The target is a methionine–tRNA ligase from the Microgenomates group, possibly a single domain of the enzyme that loads methionine onto its tRNA. The binder is an antibody Fv.

Target sequence: MKKDPITFDQFTALDIRVGYIVDCQRVEGSEKLLLSTVDLGADYGTVTILSGIGPWFGPADLKGKKTAFLANLAPRPMMGHISQGMMLLVDAEDDTGKPLIMDLPSDSIPGQILR

Starting Fv: VH: QVQLPESGPRLVKPSETLSLTCSVSGEVSIYIIYADTWIRQHPGKGLEWIGNISDEGVTNYSPSLKTRLTISIDTSKNQFYLRLNSATAADTAVYYCAREEVDFFKPNSGGTEKDVWGQGTTVTVSS VL: DIVMTQSPLSLPVTPGEPASISCRSSQSLVYNKGLNFLDWYLQKPGQSPQLLIYLSSFRDSGVPDRFSGSGSGTYFTLKISRVEAEDVGVYYCMQTVQPPYTFGQGTKVEIK

In silico complex, binder last:
């Protein structure tokens, strides 16, 4: 379903940037939650981000990856951790529900802005 | 939009089991992560956290109630339950259920935190 | 258990005037710099509690901007810049650092 049009000012309010996943672990007591420690560049530094992709991915699948993050999402607490942003994922179009993790160019640097 | 009606007997006799059901409206998907909580409020008093349960069945119980308390979940019915054995008059209270949820794959464009409470149900423990 | 202590326990207010409620915890509620596991709820007469502020300073969606939260560590404040008649009820702080999650005793705000 198509979303309503937005203004350019609405788009520029989003801080979408390259993040490097320094470390990843499963959240204790959860098969669904992965907790990533993500380098979002010098201004954000390293933050914690929760992702509900544990059924399809393990920590080893995420550690060391560079992918796109929404950095300025309001923080959200869950299960004793706080998500300080959101990993941008390609949504599943089939009945498996497995999302896709985007690959970024190898020369991308944590903190670079997607526009 | 999401509703959490509590149901169960309003009158419980001493020594019997207090049992409540919380039914959560809306859809449950594999992308939703949630924790369900029971809270009570004694007459004229403040709020007391009883315990919670995750969608994966992990529980935490108030130490003062732990020996009498069971919280359980049925994800297929989108329901969770409170069972408090050996009821006494001290268990007379309004009981609330609440859900905190996150959908990591669908945008939460409404901006509402997923901390939603039921309307509460009064349980009286009396002979 | 983490003990949450509110002050004052009763707060009569005049509409249009500011109001302030404090909450102390027996242990630090800090997650990391700038984030604390402290929530504020309002229970209006005859209603279930509703979330106002989470993580000490973030307003829940739809909460008017006259409500603000501040503080860090063990001392937190909820402020109402100008009280309205609809703001009456009992305000609770709650820690979510570790189970058992615990509430303050409540602060009853009413029009005098």
């Amino acid at each position: 379903m198509k979303k309503d049009p937005i203004t350019f000012d609405q788009f520029t309010a989003l801080d979408i940037r390259v993040g490097y996943i320094v470390d990843c672990q499963r959240v204790e007591g959860s098969e669904k939650l992965l907790l990533s420690t993500v380098d979002l560049g010098a201004d954000y530094g390293t933050v914690t981000i929760l992702s509900g992709i544990g059924p399809w991915f393990g920590p080893a699948d995420l550690k060391g990856k560079k992918t796109a993050f929404l950095a300025n999402l309001a923080p959200r607490p869950m299960m004793g951790h706080i998500s300080q942003g959101m990993m941008l994922l390609v949504d599943a179009e089939d009945d498996t529900g497995k999302p896709l993790i985007m690959d970024l160019p190898s020369d991308s640097i944590p903190g670079q802005i997607l526009r | 939009q999401v509703q959490l009606p509590e149901s169960g007997p309003r009158l419980v006799k001493p020594s019997e089991t207090l049992s409540l059901t919380c039914s959560v409206s809306g859809e449950v998907s594999i992308y939703i992560i949630y924790a369900d909580t029971w809270i009570r409020q004694h007459p004229g008093k403040g709020l007391e956290w009883i315990g919670n349960i995750s969608d994966e069945g992990v529980t935490n119980y108030s130490p003062s109630l732990k020996t009498r308390l069971t919280i359980s979940i049925d994800t297929s019915k989108n329901q969770f339950y409170l069972r408090l054995n050996s009821a006494t008059a001290a268990d007379t209270a309004v009981y609330y259920c609440a859900r905190e949820e996150v959908d990591f794959f669908k945008p939460n464009s409404g901006g509402t935190e997923k901390d939603v409470w039921g309307q509460g149900t009064t349980v009286t423990v009396s002979s | 258990d983490i003990v949450m202590t509110q002050s004052p326990l009763s707060l009569p207010v005049t509409p249009g005037e500011p109001a302030s409620i404090s909450c102390r915890s027996s242990q630090s509620l800090v997650y990391n710099k700038g984030l604390n596991f402290l929530d504020w709820y309002l229970q209006k007469p005859g209603q279930s509690p509703q979330l106002l502020i989470y993580l000490s300073s973030f307003r829940d969606s739809g909460v008017p901007d006259r409500f603000s939260g501040s503080g860090s560590g063990t001392y937190f404040t909820l402020k109402i810049s100008r009280v309205e008649a609809e703001d009456v009820g009992v305000y609770y702080c709650m820690q979510t650092v570790q189970p058992p999650y615990t509430f303050g005793q409540g602060t009853k705000v009413e029009i005098k």

The site spans strands and loops, chiefly Gly29–Leu33, Thr46–Trp56 and Ala74–Leu89. Antibody residues carry the prefix H: (heavy) or L: (light) and are numbered sequentially along each chain; unprefixed residues belong to the target. All structures and effects described here come from computation, and none has been checked by experiment. Each step mutates the current lead, initially the starting Fv, and its mutations are kept only if binding is predicted to improve.

Step 1 tests H:F105L/L:Y31S. In CDR-H3, H:Phe105 lies against Gly52, Ile53, Trp56, Leu89 and Pro99, while L:Tyr31 in CDR-L1 hydrogen-bonds to Thr48 and the Ile82 backbone. Versus the current lead, the variant is predicted to be about an equally good binder. H:Leu105 only grazes Asp91, and L:Ser31 only Ile82. New light-chain contacts with Thr48, Ala74 and Pro77 may compensate, and neither ring seems essential.

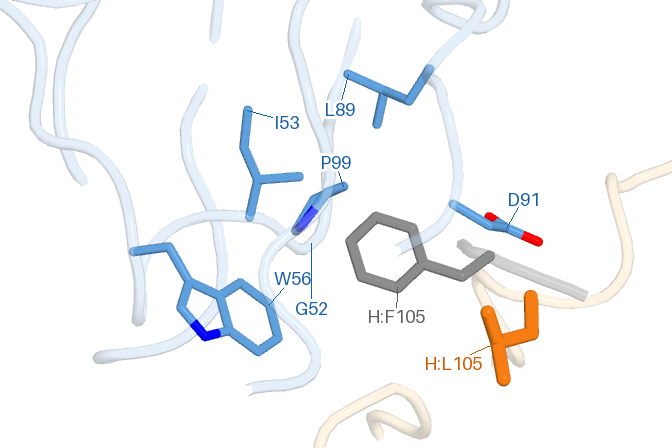
H:F105L near Gly52, Trp56, Leu89 and Asp91, with the old side chain gray, the new one orange and target residues blue. In every panel, a dashed line is a polar contact in that particular model; the text goes by what most predictions agree on, which may be fewer bonds.

Step 2 introduces H:I33F/H:S54D/L:L35Y. H:Ile33 (CDR-H1) contacts Lys32, Leu33 and Met78, H:Ser54 (CDR-H2) skims Met79, and L:Leu35 (CDR-L1) covers Pro75, Ile82 and Gln84. Put simply, the modelled binder sticks about as tightly as before. H:Phe33 keeps Leu33 and Met78, H:Asp54 settles against Met79, and L:Tyr35 keeps Pro75 and Ile82. Gains around Met79 may be cancelled by losses at Lys32, Gln84 and Thr48.

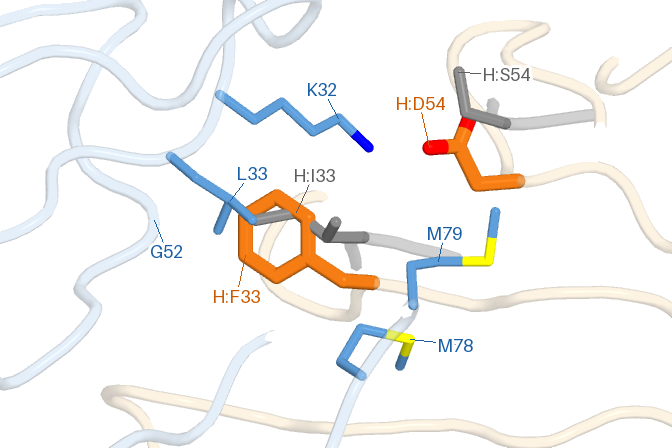
H:I33F/H:S54D with Lys32, Leu33, Met78 and Met79.

Step 3 combines H:F104W/H:N108R/L:Y31V. H:Phe104 in CDR-H3 rests on Leu33 and Leu50–Gly52, H:Asn108 has no stable contact, and L:Tyr31 binds Thr48, His81 and Ile82. With these mutations, predicted affinity falls. H:Trp104 moves to Arg76 and Met78, and neither H:Arg108 nor L:Val31 engages the target. Since step 1 tolerates losing L:Tyr31, an indole too large for the phenylalanine's site is a plausible cause.

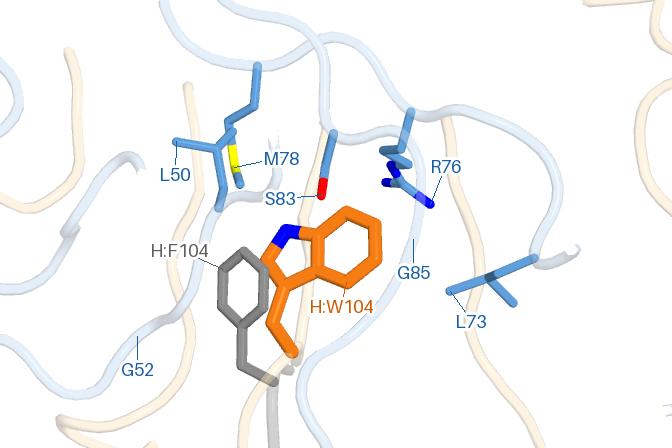
H:F104W with Leu50, Gly52, Arg76 and Met78.

Step 4 makes H:F105N/L:F37W. H:Phe105 occupies the surface around Ile53, Trp56 and Leu89, and L:Phe37 in CDR-L1 touches Gly80 and Ile82. The pair appears to improve computed binding, and this variant becomes the current lead. H:Asn105 hydrogen-bonds to Ser51 and the backbones of Gly52 and Met87, while L:Trp37 extends to Pro77. The amide probably satisfies polar groups that phenylalanine and leucine cannot, and the indole covers more surface; either could account for the gain.

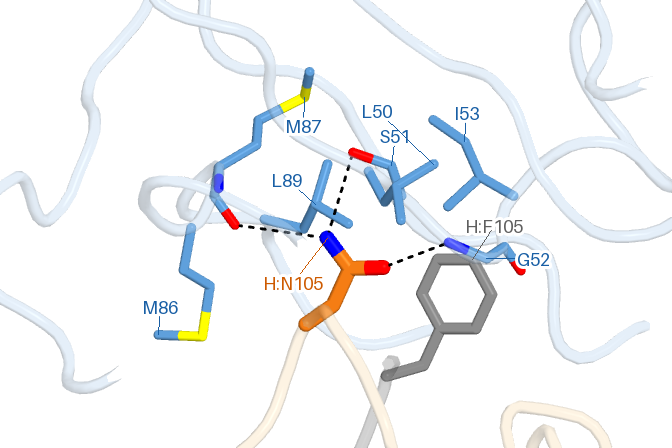
H:F105N with Ser51, Gly52, Met87 and Leu89, the old binder superposed on the new pose.

Step 5 tests H:Y31E/H:D55N. H:Tyr31 in CDR-H1 contacts Trp56 and hydrogen-bonds to the Gly97 backbone, and H:Asp55 in CDR-H2 forms a salt bridge with Lys32. The variant is expected to bind about as well as the current lead. H:Glu31 retains Trp56, but the Gly97 bond and the salt bridge disappear. New backbone hydrogen bonds to Lys32 and Arg76 may offset them, and an exposed salt bridge often contributes little.

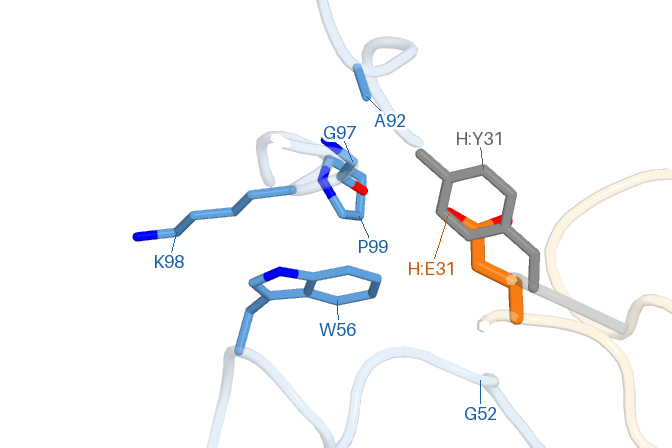
H:Y31E with Trp56, Gly97 and Pro99.

Step 6 introduces H:I32D/H:F104A. H:Ile32 in CDR-H1 bonds to Lys32 through its backbone, and H:Phe104 now contacts Leu33, Leu50 and Ser83. In short, the binder is predicted to hold on much as before. H:Asp32 preserves the backbone bond, and H:Ala104 touches Ser51 and Met78. Either the ring is dispensable or an added negative charge near Lys32 makes up for it.

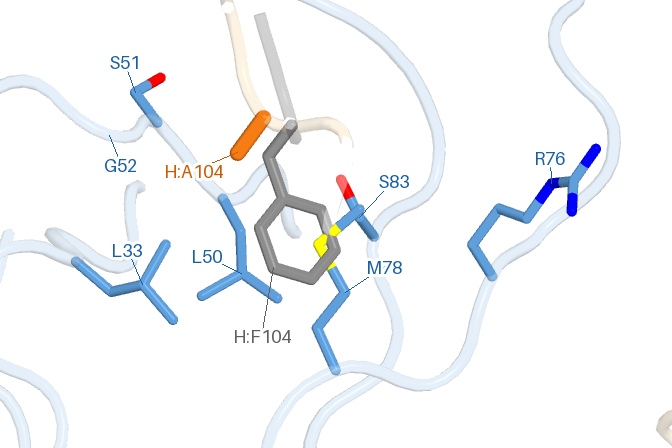
H:F104A with Leu33, Leu50, Ser51 and Met78.

Step 7 makes H:I33W/H:D55W, replacing the isoleucine against Lys32 and Leu33 and the aspartate paired with Lys32. Modelled affinity falls sharply. H:Trp33 reaches Leu33, Met78 and Met79, and H:Trp55 lies along Lys32, but H:Glu56 loses its hydrogen bonds to the Glu31 and Lys32 backbones. Because step 5 tolerates losing the salt bridge, crowding of this loop is the likelier explanation.

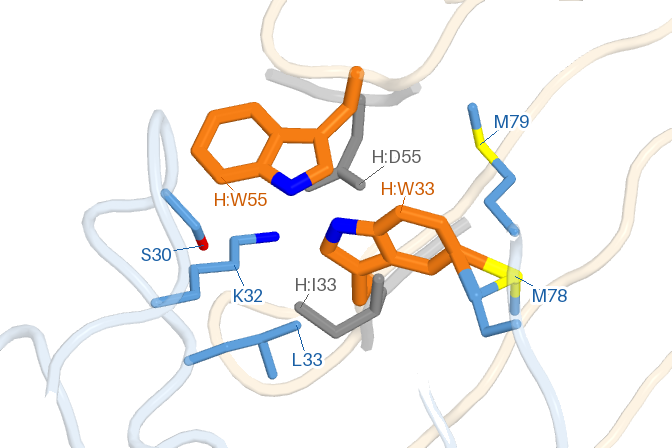
H:I33W/H:D55W with Lys32, Leu33, Met78 and Met79.

Step 8 combines H:I32E/H:I33F. H:Ile32 has its backbone bond to Lys32, and H:Ile33 contacts Lys32 and Leu33. These mutations appear to improve predicted binding and are carried into the current lead. H:Phe33 bridges Leu33, Met78 and Met79, and the CDR-H3 backbone gains hydrogen bonds to Arg76. H:Glu32 keeps the backbone bond and may add attraction to Lys32, though it forms no salt bridge. A phenyl ring suits these flexible hydrophobic side chains, but its presence in the neutral step 2 suggests that context matters.

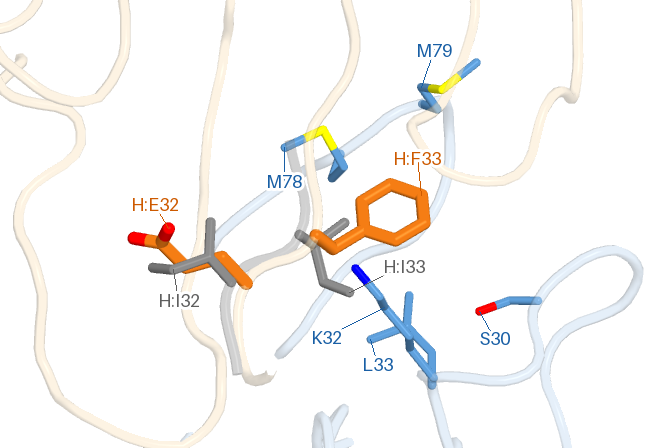
H:I32E/H:I33F with Lys32, Leu33, Met78 and Met79.

Step 9 tests H:N60S/H:F104Y/L:L35G. H:Asn60 in CDR-H2 grazes Met79, H:Phe104 sits among Leu33, Leu50, Arg76 and Ser83, and L:Leu35 covers Pro75 and Ile82. Against the current lead, this variant is predicted to be a much weaker binder. H:Tyr104 keeps the same neighbors, but the backbone bonds to Arg76 vanish, and H:Ser60 and L:Gly35 make no lasting contact. Glycine probably uncovers a hydrophobic patch, and the added hydroxyl may displace CDR-H3.

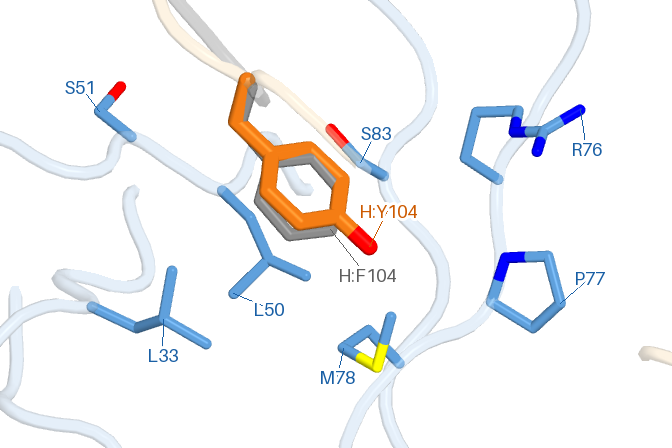
H:F104Y with Leu33, Leu50, Arg76 and Ser83.

Step 10 introduces H:V102I/L:L35R. H:Val102 in CDR-H3 contacts Met78, and L:Leu35 again lies over Pro75 and Ile82. Put simply, the binder is expected to stick less tightly. H:Ile102 adds contact with Arg76, yet the neighboring backbone bonds to that residue are lost. L:Arg35 only brushes Pro75 and Ile82, a nonpolar surface that probably suits a charged side chain poorly.

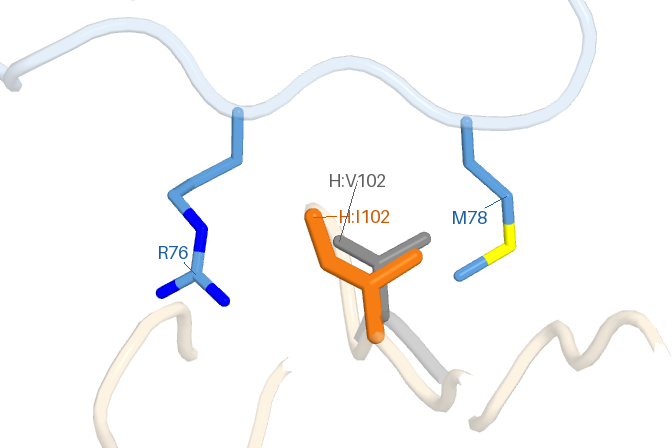
H:V102I with Arg76 and Met78.

Step 11 makes H:G110D/L:K33Q/L:L35F. H:Gly110 in CDR-H3 has no stable contact, L:Lys33 in CDR-L1 touches Thr48, Ile82 and Gln84, and L:Leu35 touches Pro75 and Ile82. With this set, predicted affinity rises, and the variant takes over as the current lead. L:Phe35 adds Gln84, L:Gln33 keeps the lysine's partners, and H:Asp110 stays off the target. Fuller coverage of the patch is a plausible reason, although tyrosine there brings no net gain in step 2 and the more negative overall charge could also contribute.

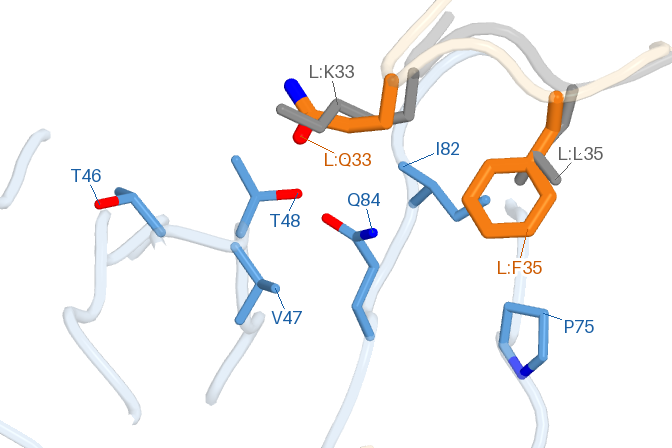
L:K33Q/L:L35F with Thr48, Pro75, Ile82 and Gln84.

Step 12 combines H:E56D/L:Y31H. H:Glu56 in CDR-H2 hydrogen-bonds to Ser30 and the backbones of Glu31 and Lys32, whereas L:Tyr31 by now only skims Gly80. The pair appears to impair modelled binding. H:Asp56 bonds only to the Ser30 backbone, and L:His31 does not engage. With its charge unchanged, the shorter acid probably just fails to reach the glutamate's partners.

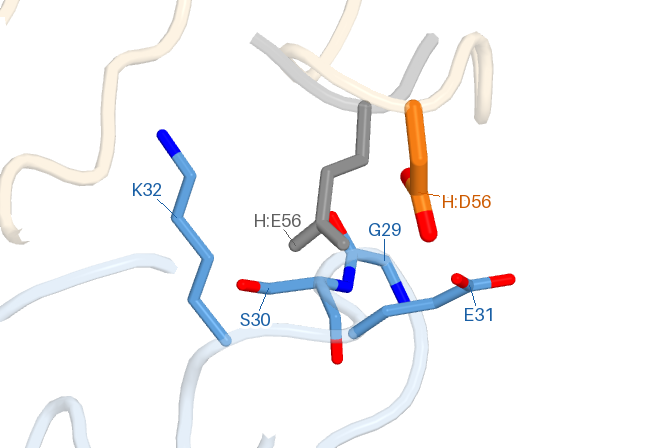
H:E56D with Gly29, Ser30, Glu31 and Lys32.

Step 13 tests H:E100Y/L:W37F. H:Glu100 in CDR-H3 contacts Met78, and L:Trp37 spans Pro77, Gly80 and Ile82. The variant is predicted to bind far more weakly than the current lead. H:Tyr100 hydrogen-bonds to the Pro77 backbone, but L:Phe37 keeps only Ile82, and heavy-chain contacts with Met79 are lost. This fits a role for the indole in step 4, although the bulky tyrosine may also push the target segment aside.

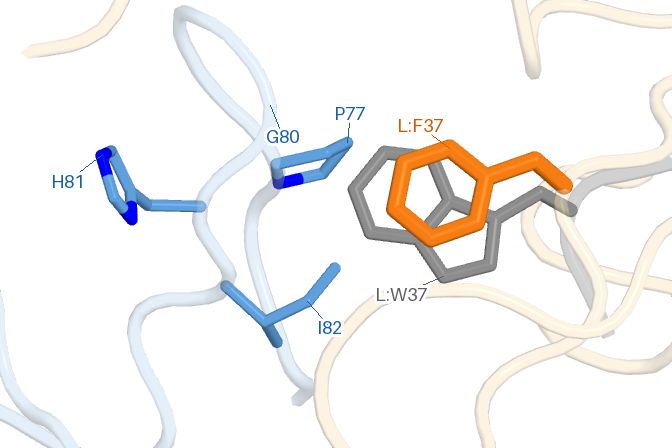
L:W37F with Pro77, Gly80 and Ile82.

Step 14 introduces H:I30G/H:S54Q/L:Y54K. H:Ile30 in CDR-H1 contacts Trp56, H:Ser54 contacts Met79, and the framework residue L:Tyr54 rests on Pro77 while hydrogen-bonding to the Pro75 backbone. In short, the computed grip on the target loosens. H:Gln54 keeps Met79, but H:Gly30 leaves Trp56 and L:Lys54 hardly reaches Pro77. Lost nonpolar packing at both places, together with the missing hydrogen bond, is the likely cost.

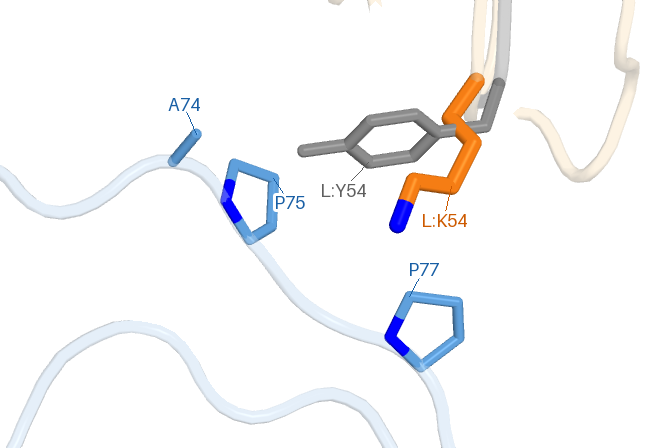
L:Y54K with Ala74, Pro75 and Pro77.

Step 15 makes H:I30L/H:K106V/L:Y54V. H:Ile30 touches Trp56, H:Lys106 in CDR-H3 grazes Met86, and L:Tyr54 binds Pro75 and Pro77. Expected affinity falls. H:Leu30 retains Trp56 and H:Val106 remains peripheral. L:Val54 touches Pro77 but cannot bond to Pro75, a loss shared with step 14 that points to the tyrosine hydroxyl. A CDR-H3 backbone bond to Arg76 also disappears.

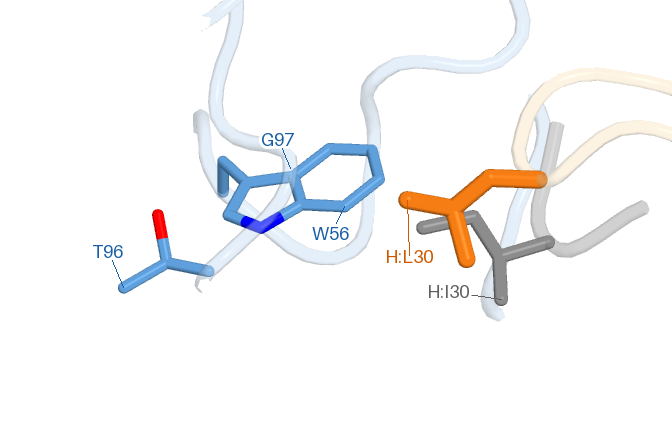
H:I30L with Trp56, Thr96 and Gly97.

Step 16 combines H:E56K/L:Q33L. H:Glu56 is hydrogen-bonded to the Ser30–Lys32 loop, and L:Gln33 contacts Thr48, Ile82 and Gln84. The mutations appear to impair predicted binding severely. H:Lys56 lies against Gly29–Glu31 without hydrogen bonds, and L:Leu33 loses Thr48. Lysine cannot accept bonds from backbone amides and brings positive charge near Lys32, which may explain a larger loss than with aspartate.

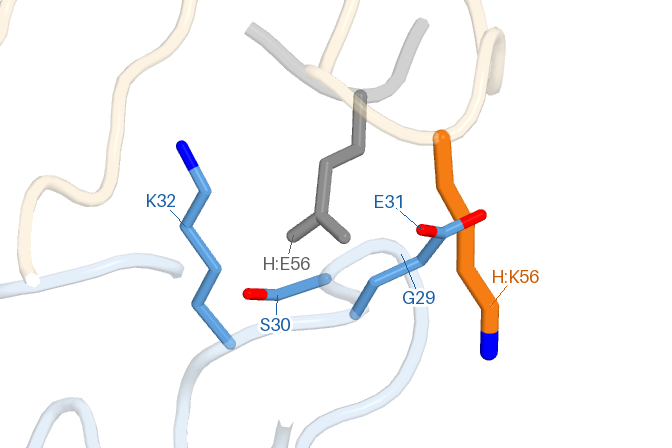
H:E56K with Gly29, Ser30, Glu31 and Lys32.

Step 17 tests H:Y31S/H:F104V/L:N32S. H:Tyr31 binds Trp56 and Gly97, H:Phe104 contacts Leu33, Leu50, Arg76 and Ser83, and L:Asn32 in CDR-L1 hydrogen-bonds to the Gly80 backbone. Versus the current lead, this is probably the weaker binder in the model. H:Ser31 loses contact, L:Ser32 loses its hydrogen bond, and H:Val104 keeps the leucines but releases Arg76. Both rings are replaceable in steps 5 and 6, so the decline may reflect accumulated losses.

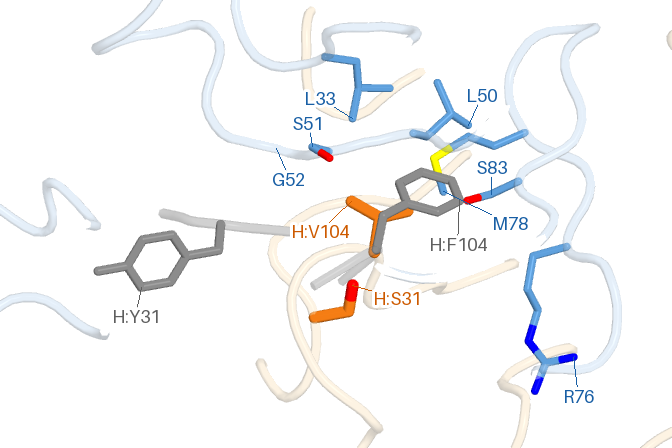
H:F104V/H:Y31S with Leu33, Leu50, Ser51 and Arg76.

The best design is the lead from step 11, carrying H:I32E/H:I33F/H:F105N/H:G110D/L:K33Q/L:L35F/L:F37W. It is predicted to bind far better than the starting Fv, with a confidently modelled interface.

Final Fv: VH: QVQLPESGPRLVKPSETLSLTCSVSGEVSIYEFYADTWIRQHPGKGLEWIGNISDEGVTNYSPSLKTRLTISIDTSKNQFYLRLNSATAADTAVYYCAREEVDFNKPNSDGTEKDVWGQGTTVTVSS VL: DIVMTQSPLSLPVTPGEPASISCRSSQSLVYNQGFNWLDWYLQKPGQSPQLLIYLSSFRDSGVPDRFSGSGSGTYFTLKISRVEAEDVGVYYCMQTVQPPYTFGQGTKVEIK

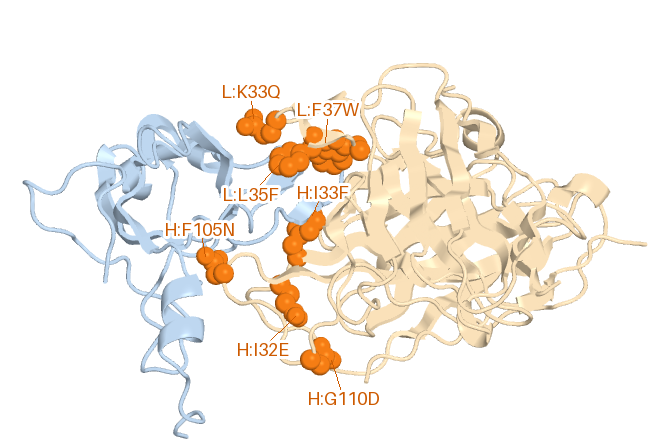
The final complex, with the target pale blue, the binder pale orange and side chains that differ from the start as orange spheres.

For this target, the predictions favor aromatic cover over its hydrophobic surface: H:Phe33 on Leu33, Met78 and Met79, and L:Phe35, L:Trp37 and L:Tyr54 on Pro75, Pro77 and Ile82. They also favor polar groups that reach the target backbone, notably the long acid H:Glu56 at Glu31 and Lys32, the small amide H:Asn105 at Gly52, and the L:Tyr54 hydroxyl at Pro75. The best design also holds Arg76 through the backbone of H:Asp103 and H:Phe104, and covers Trp56 with H:Ile30 and H:Tyr31. The L:Tyr31 ring and the H:Asp55 salt bridge seem less important.

The predictions disfavor shortening H:Glu56 or reversing its charge, crowding the Lys32 loop with tryptophans, enlarging H:Phe104 or H:Glu100, placing glycine or arginine at L:35, and removing the rings of L:Trp37 or L:Tyr54. Every step changes several residues together, so these preferences for individual positions remain inferences.